Side-chain preferences of a nanobody directed at a RidA family protein

An aspartate projects from a helix of the target, a RidA family protein from Pseudomonadota, and several side chains of the starting nanobody converge on its carboxylate. All structures and effects on binding described here come from computational prediction, and none from measurement in a laboratory.

The target sequence is: MNTRYIEPTANFHRAVVKDSLAFISGLVADDGNASVEIQTDQVLSKLERQLQVIGSGLDDVLSATIFLTDMSKKPAMNEVWRKRFTPDRLPARATIGVSDLDGPYLIEVTAIAVCKGG

The starting nanobody, numbered sequentially rather than by an antibody scheme, is: QVQLVESGGGLVQAGGSLRLACIASGRTSSLSYVAWFRQAPGKEREFVAAIRLKVDIAYYGESVKGRFTISRDNAKNTVYLQMNRLKPEDTAVYFCAALLNIYKNPSKPENYDFWGQGTQVTVSS

Structure prediction before any mutation:
Amino acid sequence: MNTRYIEPTANFHRAVVKDSLAFISGLVADDGNASVEIQTDQVLSKLERQLQVIGSGLDDVLSATIFLTDMSKKPAMNEVWRKRFTPDRLPARATIGVSDLDGPYLIEVTAIAVCKGG
Amino acid sequence: QVQLVESGGGLVQAGGSLRLACIASGRTSSLSYVAWFRQAPGKEREFVAAIRLKVDIAYYGESVKGRFTISRDNAKNTVYLQMNRLKPEDTAVYFCAALLNIYKNPSKPENYDFWGQGTQVTVSS
């Protein structure tokens, strides 16, 4: 069984694909000084772009883990989240409070998705 | 290129409502956001609201949350700003702006690629 390592960085790959499962590295916003709503939308746009590289999309996300530096912002994050996914295809999800995401970032998301061609 | 034309400004009493329209023309299919900014005399341009076009997700400045609503009419290629419960401090020139790059912060005026000429909103006591 072949493993595909997609889009290397210095410390990790943006995605690792084994069989039909894609493991997507954690994503933060492009602008960590933006509101949690904007950061959530940026993160989900980056996730969508990464999934498109492997022939997948947001509807193919099976599981997501969300890290927030301030859990009081979870309702605002959820508003954006619900608009980006098809209601019948919301992924399994955990949301976890953390003390820091390295700098000004408010949210980080990692995901596991089904991909085609695997 | 994209051209933006604002309309709907005017004079209104405090507590009243106005609806601004921004009509986009030209190569609008590449736009990621349309936003409203406002500028009162002697102040910097302030973010009011933005809408992410393909998914209709709206973002608001803190001073207008709950009072203003940004929306879009795809058929008319128009973005609206419904302004309710207006206050004298809402008095400003309101500018429509459009942003190509989806990854830039839509609340920052320096990120915007195209600007309208502005429309005056005056809220009297």

The aspartate is target D41, initially met by Y33 of the binder's CDR1 and by R52 and Y59 of CDR2. CDR3 extends across target I38, Q42, S45, K46 and R49 and a loop bearing D30 and D31. Each trial mutates the reference, meaning the best design so far, and is compared with it.

Trial 1 makes I102→R in CDR3, and the modelled interaction gets weaker. The isoleucine only grazes target S45, and with arginine the nanobody has no reliable placement. A positive charge may be unwelcome so near target K46 and R49.

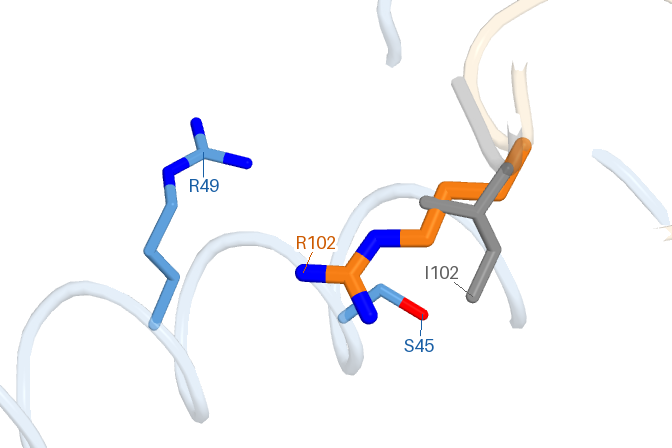
I102→R near target S45 and R49, with the old side chain gray, the new one orange and target residues blue. In every panel, a dashed line is a polar contact in that particular model; the text goes by what most predictions agree on, which may be fewer bonds.

Trial 2 combines Y103→H and S107→L in CDR3, with a negative predicted effect. The tyrosine lies against target D30, S45, K46 and R49 and hydrogen-bonds to R49, while the serine merely brushes I38. Histidine may be too short to span this surface, but the variant's pose is uncertain and either mutation could be responsible.

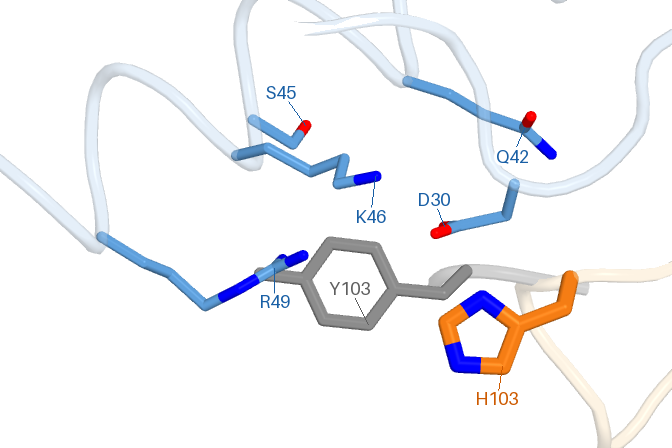
Y103→H with target D30, Q42, S45, K46 and R49.

In trial 3, Y59→K and N105→Y weaken the modelled interaction. Binder Y59 covers target E37, I38 and D41 and hydrogen-bonds to D41; N105, in CDR3, hydrogen-bonds to target D31 and rests against A34. Lysine might seem suited to the acidic neighbors, yet it lacks a flat ring, and the double mutant finds no dependable pose.

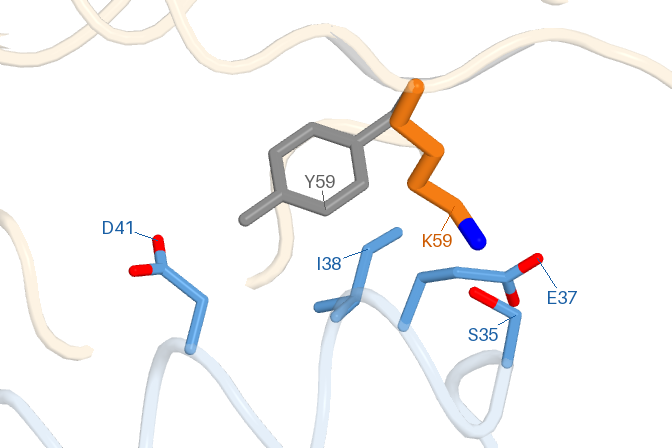
Y59→K, overlaid on the earlier pose, with target E37, I38 and D41.

Trial 4 pairs Y33→R with Y59→V, and the predicted effect is negative. Both tyrosines hydrogen-bond to target D41 in the reference. Arginine could in principle pair with that carboxylate, while valine offers less surface than a ring, but no trustworthy complex emerges to show either effect.

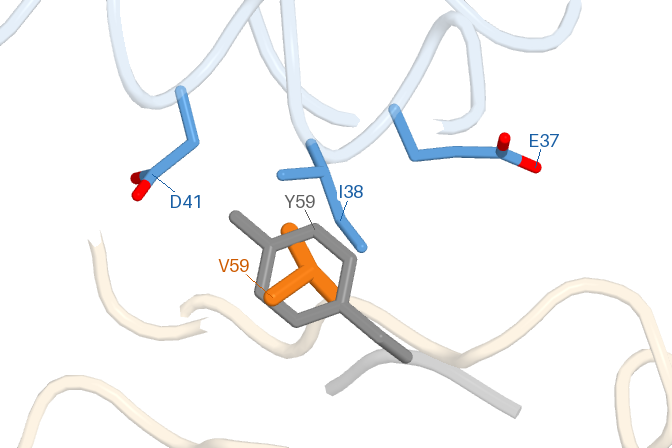
Y59→V beside target E37, I38 and D41.

With I102→T and Y103→T in trial 5, the modelled interaction gets weaker. Position 102 has little contact to lose, whereas threonine at 103 is probably too short to cover the target from D30 to R49. This is an inference, since the mutations come together and the pose is unresolved.

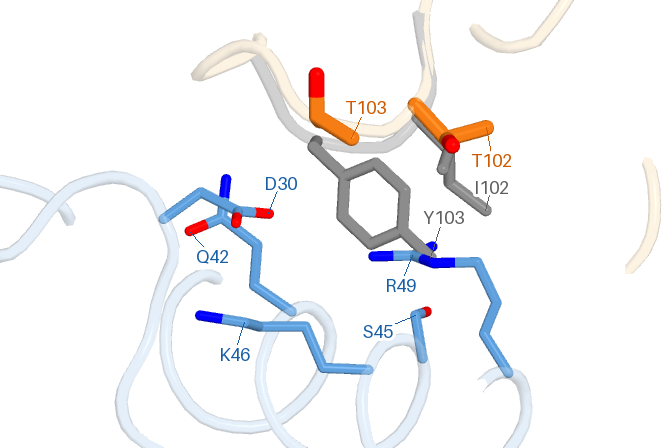
Y103→T and I102→T with target D30, Q42, S45, K46 and R49.

Trial 6 introduces K104→N and S107→N in CDR3, to negative predicted effect. The original residues only skim target Q42 and I38, respectively, so their contacts do not explain why the variant cannot be placed with confidence.

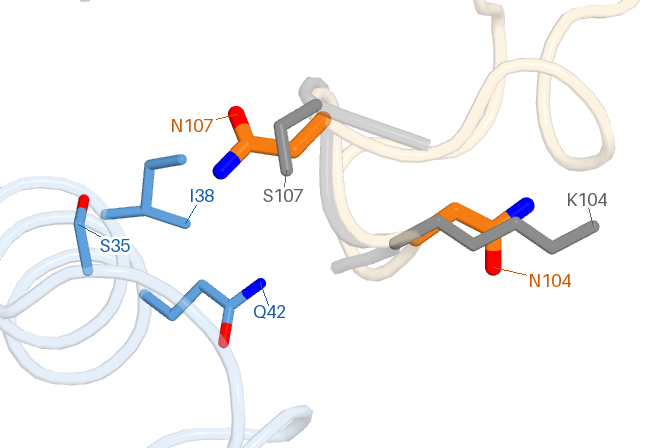
S107→N and K104→N, overlaid on the earlier pose, near target I38 and Q42.

Y59→D and N105→L, in trial 7, weaken the modelled interaction. Aspartate would bring negative charge toward target E37 and D41, and leucine cannot reproduce the asparagine's hydrogen bond to target D31. Either could account for the ill-defined pose. The starting design remains the reference.

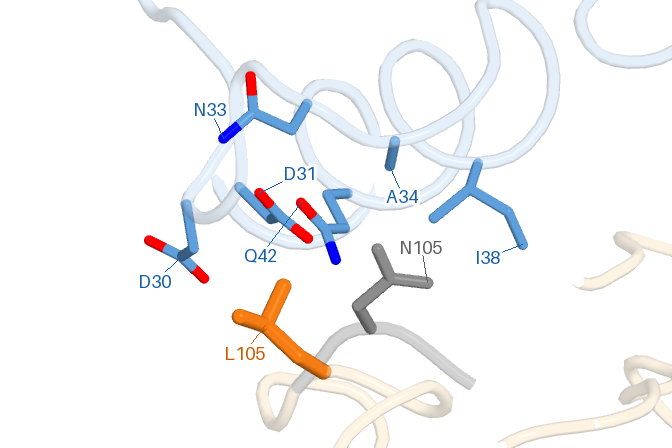
N105→L with target D30, D31, A34 and Q42.

Trial 8 makes R52→N and I102→L, and the modelled interaction gets stronger. Binder R52 forms a salt bridge with target D41 and a hydrogen bond to S45, but also sits close to the positive R84. Asparagine hydrogen-bonds to D41 without that repulsion, and leucine settles against S45 more fully than isoleucine. The backbone of binder K104 gains a hydrogen bond to target Q42, while Y33 loses its bond to D41. Neither mutation can be credited alone, and both enter the reference.

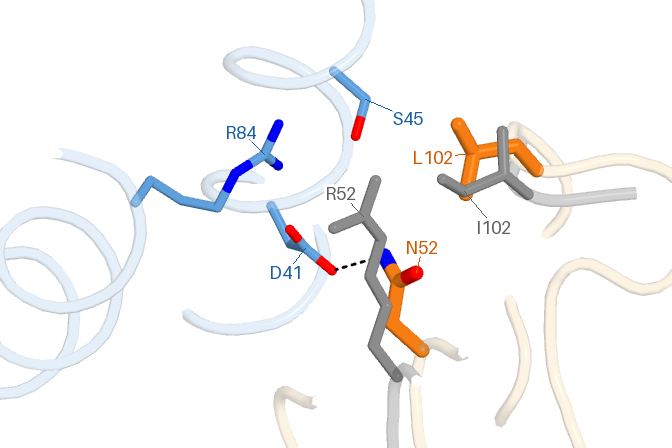
R52→N and I102→L with target D41, S45 and R84.

For Y103→G in trial 9, the predicted effect is strongly negative. In the reference this tyrosine lies against target S45 and K46, and its backbone hydrogen-bonds to Q42. Glycine removes the ring and probably loosens the loop, leaving no credible pose. This single mutation supports the suspicion that losing Y103 also matters in trials 2 and 5.

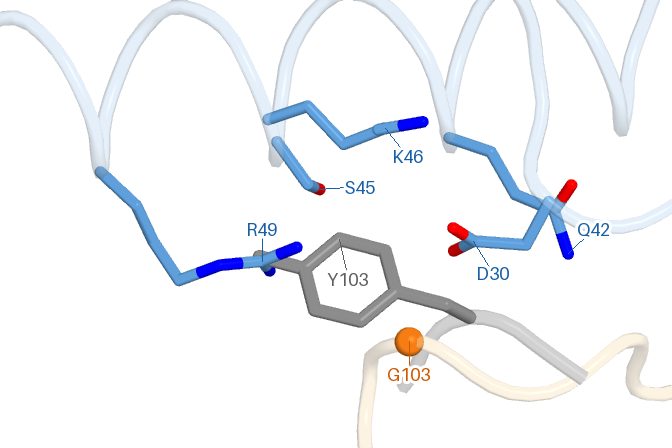
Y103→G with target Q42, S45, K46 and R49.

Trial 10 makes L102→R, and the modelled interaction gets much weaker. Leucine's contact with target S45 gives way to an uncertain placement. As in trial 1, the likely difficulty is a long cation beside a basic part of the target.

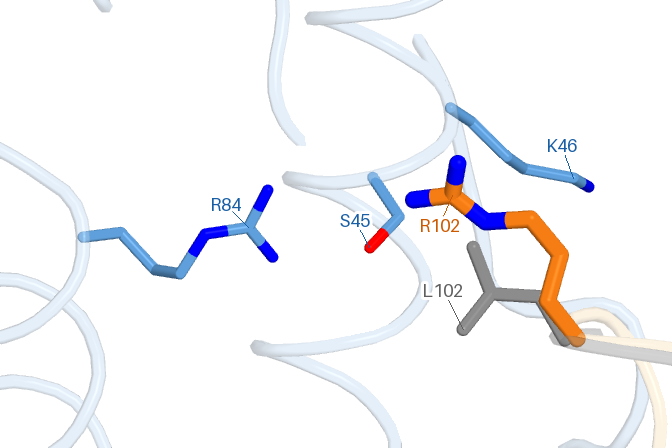
L102→R, overlaid on the earlier pose, with target S45, K46 and R84.

In trial 11, V55→Y in CDR2 has a large negative predicted effect. Valine rests against target R84, and the tyrosine variant has no settled pose, which suggests too little room for an aromatic ring.

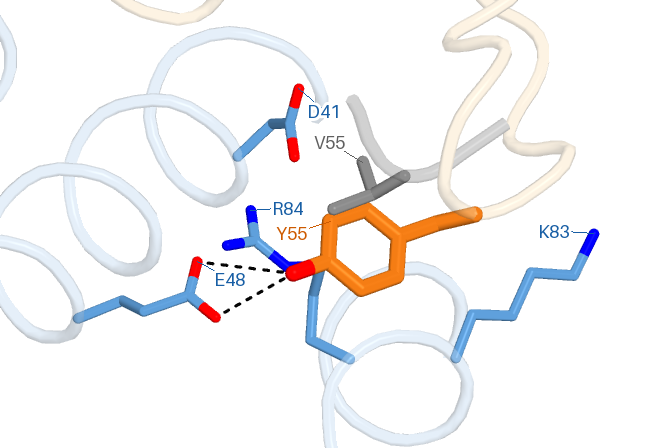
V55→Y among target D41, E48, K83 and R84.

P106→W in CDR3, trial 12, greatly weakens the modelled interaction. Proline sits against target I38 and restricts the loop's backbone. Tryptophan is also hydrophobic, but its bulk or the loss of that restraint may explain why no convincing complex forms.

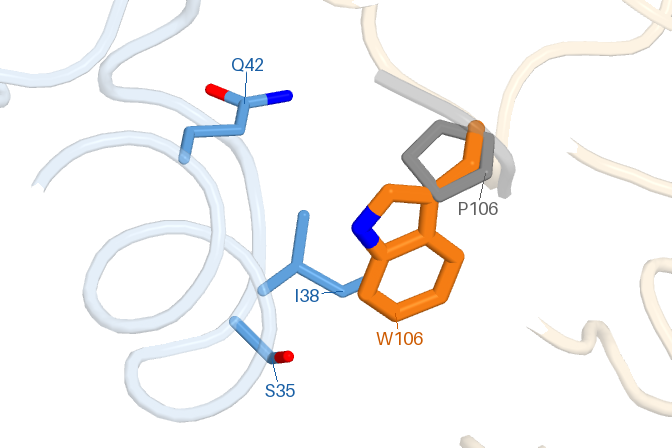
P106→W, overlaid on the earlier pose, near target I38 and Q42.

Trial 13 makes S107→R, with a strongly negative predicted effect. Serine's faint contact with target I38 does little to explain the doubtful pose that follows. Every replacement tried here is larger than serine, so space may be limiting, although only arginine is tested alone.

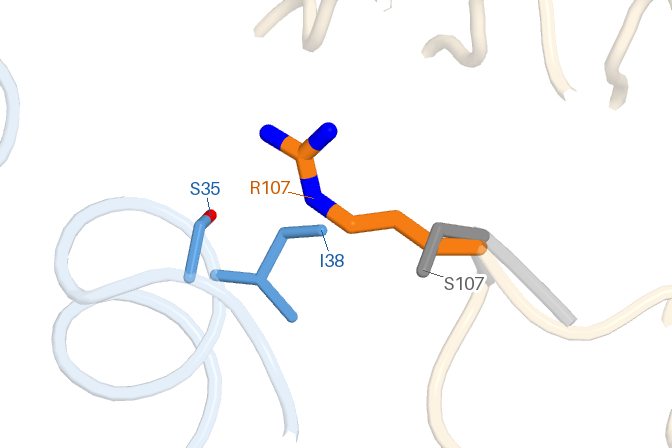
S107→R, overlaid on the earlier pose, near target S35 and I38.

With V55→S in trial 14, the modelled interaction gets much stronger. Serine keeps valine's contact with target R84 and adds a hydrogen bond to D41, which valine's side chain cannot make. A small hydroxyl group appears to suit the gap between these charged residues. Elsewhere, binder Y33 gains a hydrogen bond to target Q42, I57 meets D41, and Y103 exchanges contact with S45 for contact with Q42. This variant becomes the reference.

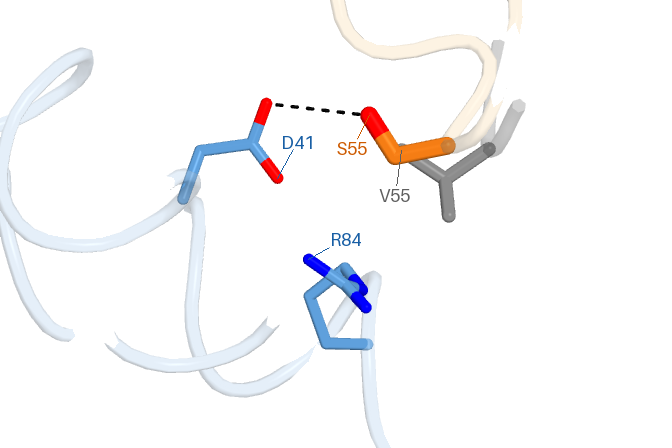
V55→S with target D41 and R84.

Trial 15 combines N52→R with K108→W in CDR3, and the predicted effect is strongly negative. Binder N52 hydrogen-bonds to target D41, while K108 has no persistent contact. Restoring arginine may revive the repulsion from target R84, but the pose is unreliable and tryptophan could also be responsible.

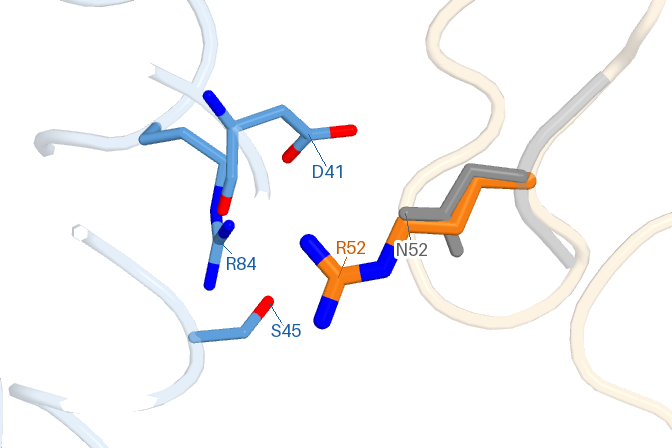
N52→R, overlaid on the earlier pose, with target D41, S45 and R84.

In trial 16, Y33→H makes the modelled interaction much weaker. Tyrosine hydrogen-bonds to target Q42, whereas the shorter histidine holds no lasting contact. The backbones of binder L102 and K104 also lose their hydrogen bonds to Q42, although that of Y103 gains one. The tyrosine therefore seems to help align CDR3 around this glutamine.

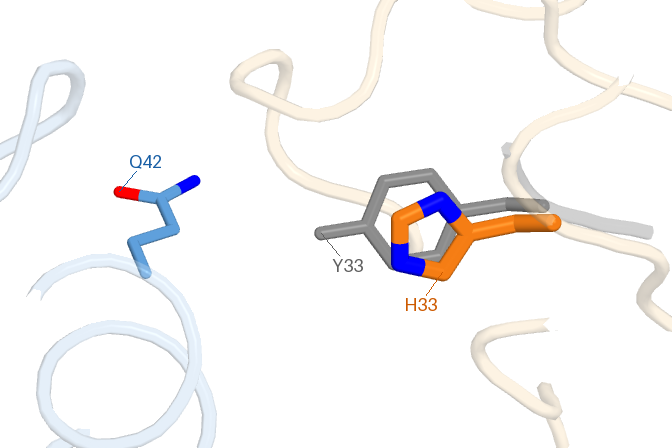
Y33→H near target Q42.

Trial 17 makes Y59→F and Y112→F, and the predicted effect is positive. Phenylalanine at 59 gives up the hydrogen bond to target D41 but still covers E37, I38 and D41. The ring thus appears more important than the hydroxyl, consistent with the lysine, valine and aspartate variants. Position 112, in CDR3, has no stable target contact before or after. Binder I57 gains contact with target V80 and K108 forms a salt bridge with D31, while Y103 loses contact with Q42. The contributions cannot be separated, and both mutations are carried forward.

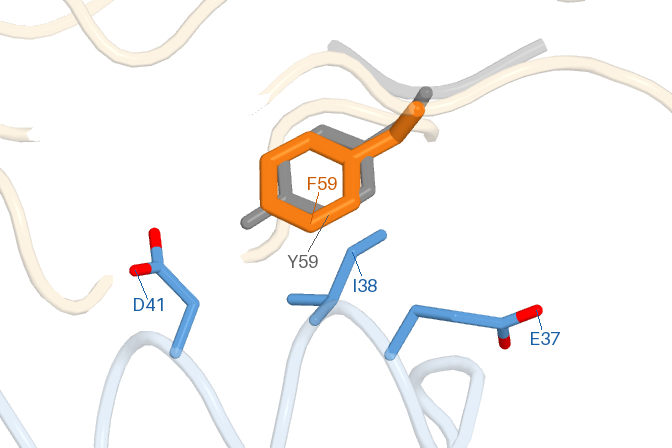
Y59→F against target E37, I38 and D41.

Trial 18 pairs S55→Q with P106→H, and the modelled interaction gets much weaker. Glutamine is polar but may be too long for serine's place between target D41 and R84, and histidine replaces the proline resting on I38. With no well-defined pose, either remains a plausible cause.

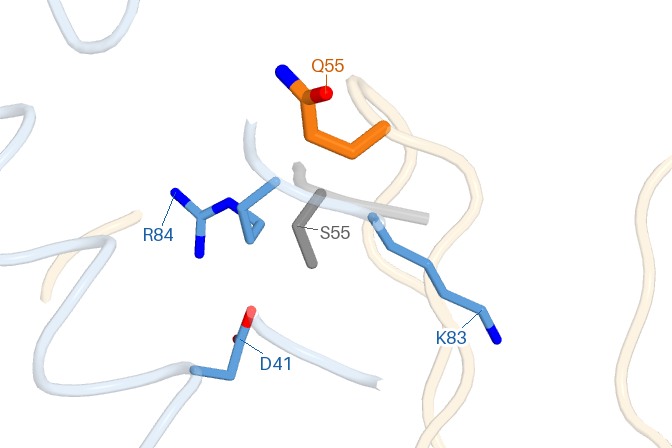
S55→Q with target D41, K83 and R84.

The best design overall is that of trial 17, carrying R52→N, V55→S, Y59→F, I102→L and Y112→F. Its interface is predicted with confidence, and its modelled interaction is much stronger than that of the starting nanobody.

Its sequence is: QVQLVESGGGLVQAGGSLRLACIASGRTSSLSYVAWFRQAPGKEREFVAAINLKSDIAFYGESVKGRFTISRDNAKNTVYLQMNRLKPEDTAVYFCAALLNLYKNPSKPENFDFWGQGTQVTVSS

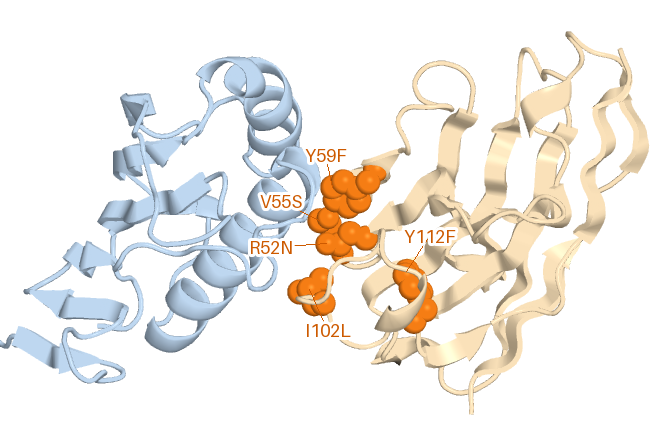
The final complex, with the target pale blue, the binder pale orange and side chains that differ from the start shown as orange spheres.

Against this target, the predictions favor small, neutral hydrogen-bond donors around D41: serine at binder position 55 and, with less direct evidence, asparagine at 52. They favor an aromatic ring at 59 over target E37 and I38, and tyrosine at 33 to reach target Q42, which also engages the backbone of L102 and K104. Binder Y103 supplies a broad surface against target D30, S45, K46 and R49, and position 102 appears to suit an aliphatic residue. Binder I57 against target V80, K83 and R84, N105 and K108 at target D31, and framework K65 at target E37 complete the interface, although none is tested alone. The predictions disfavor arginine at 102 and probably at 52, bulky residues at 55, 106 and 107, and shortening of the tyrosines at 33 and 103.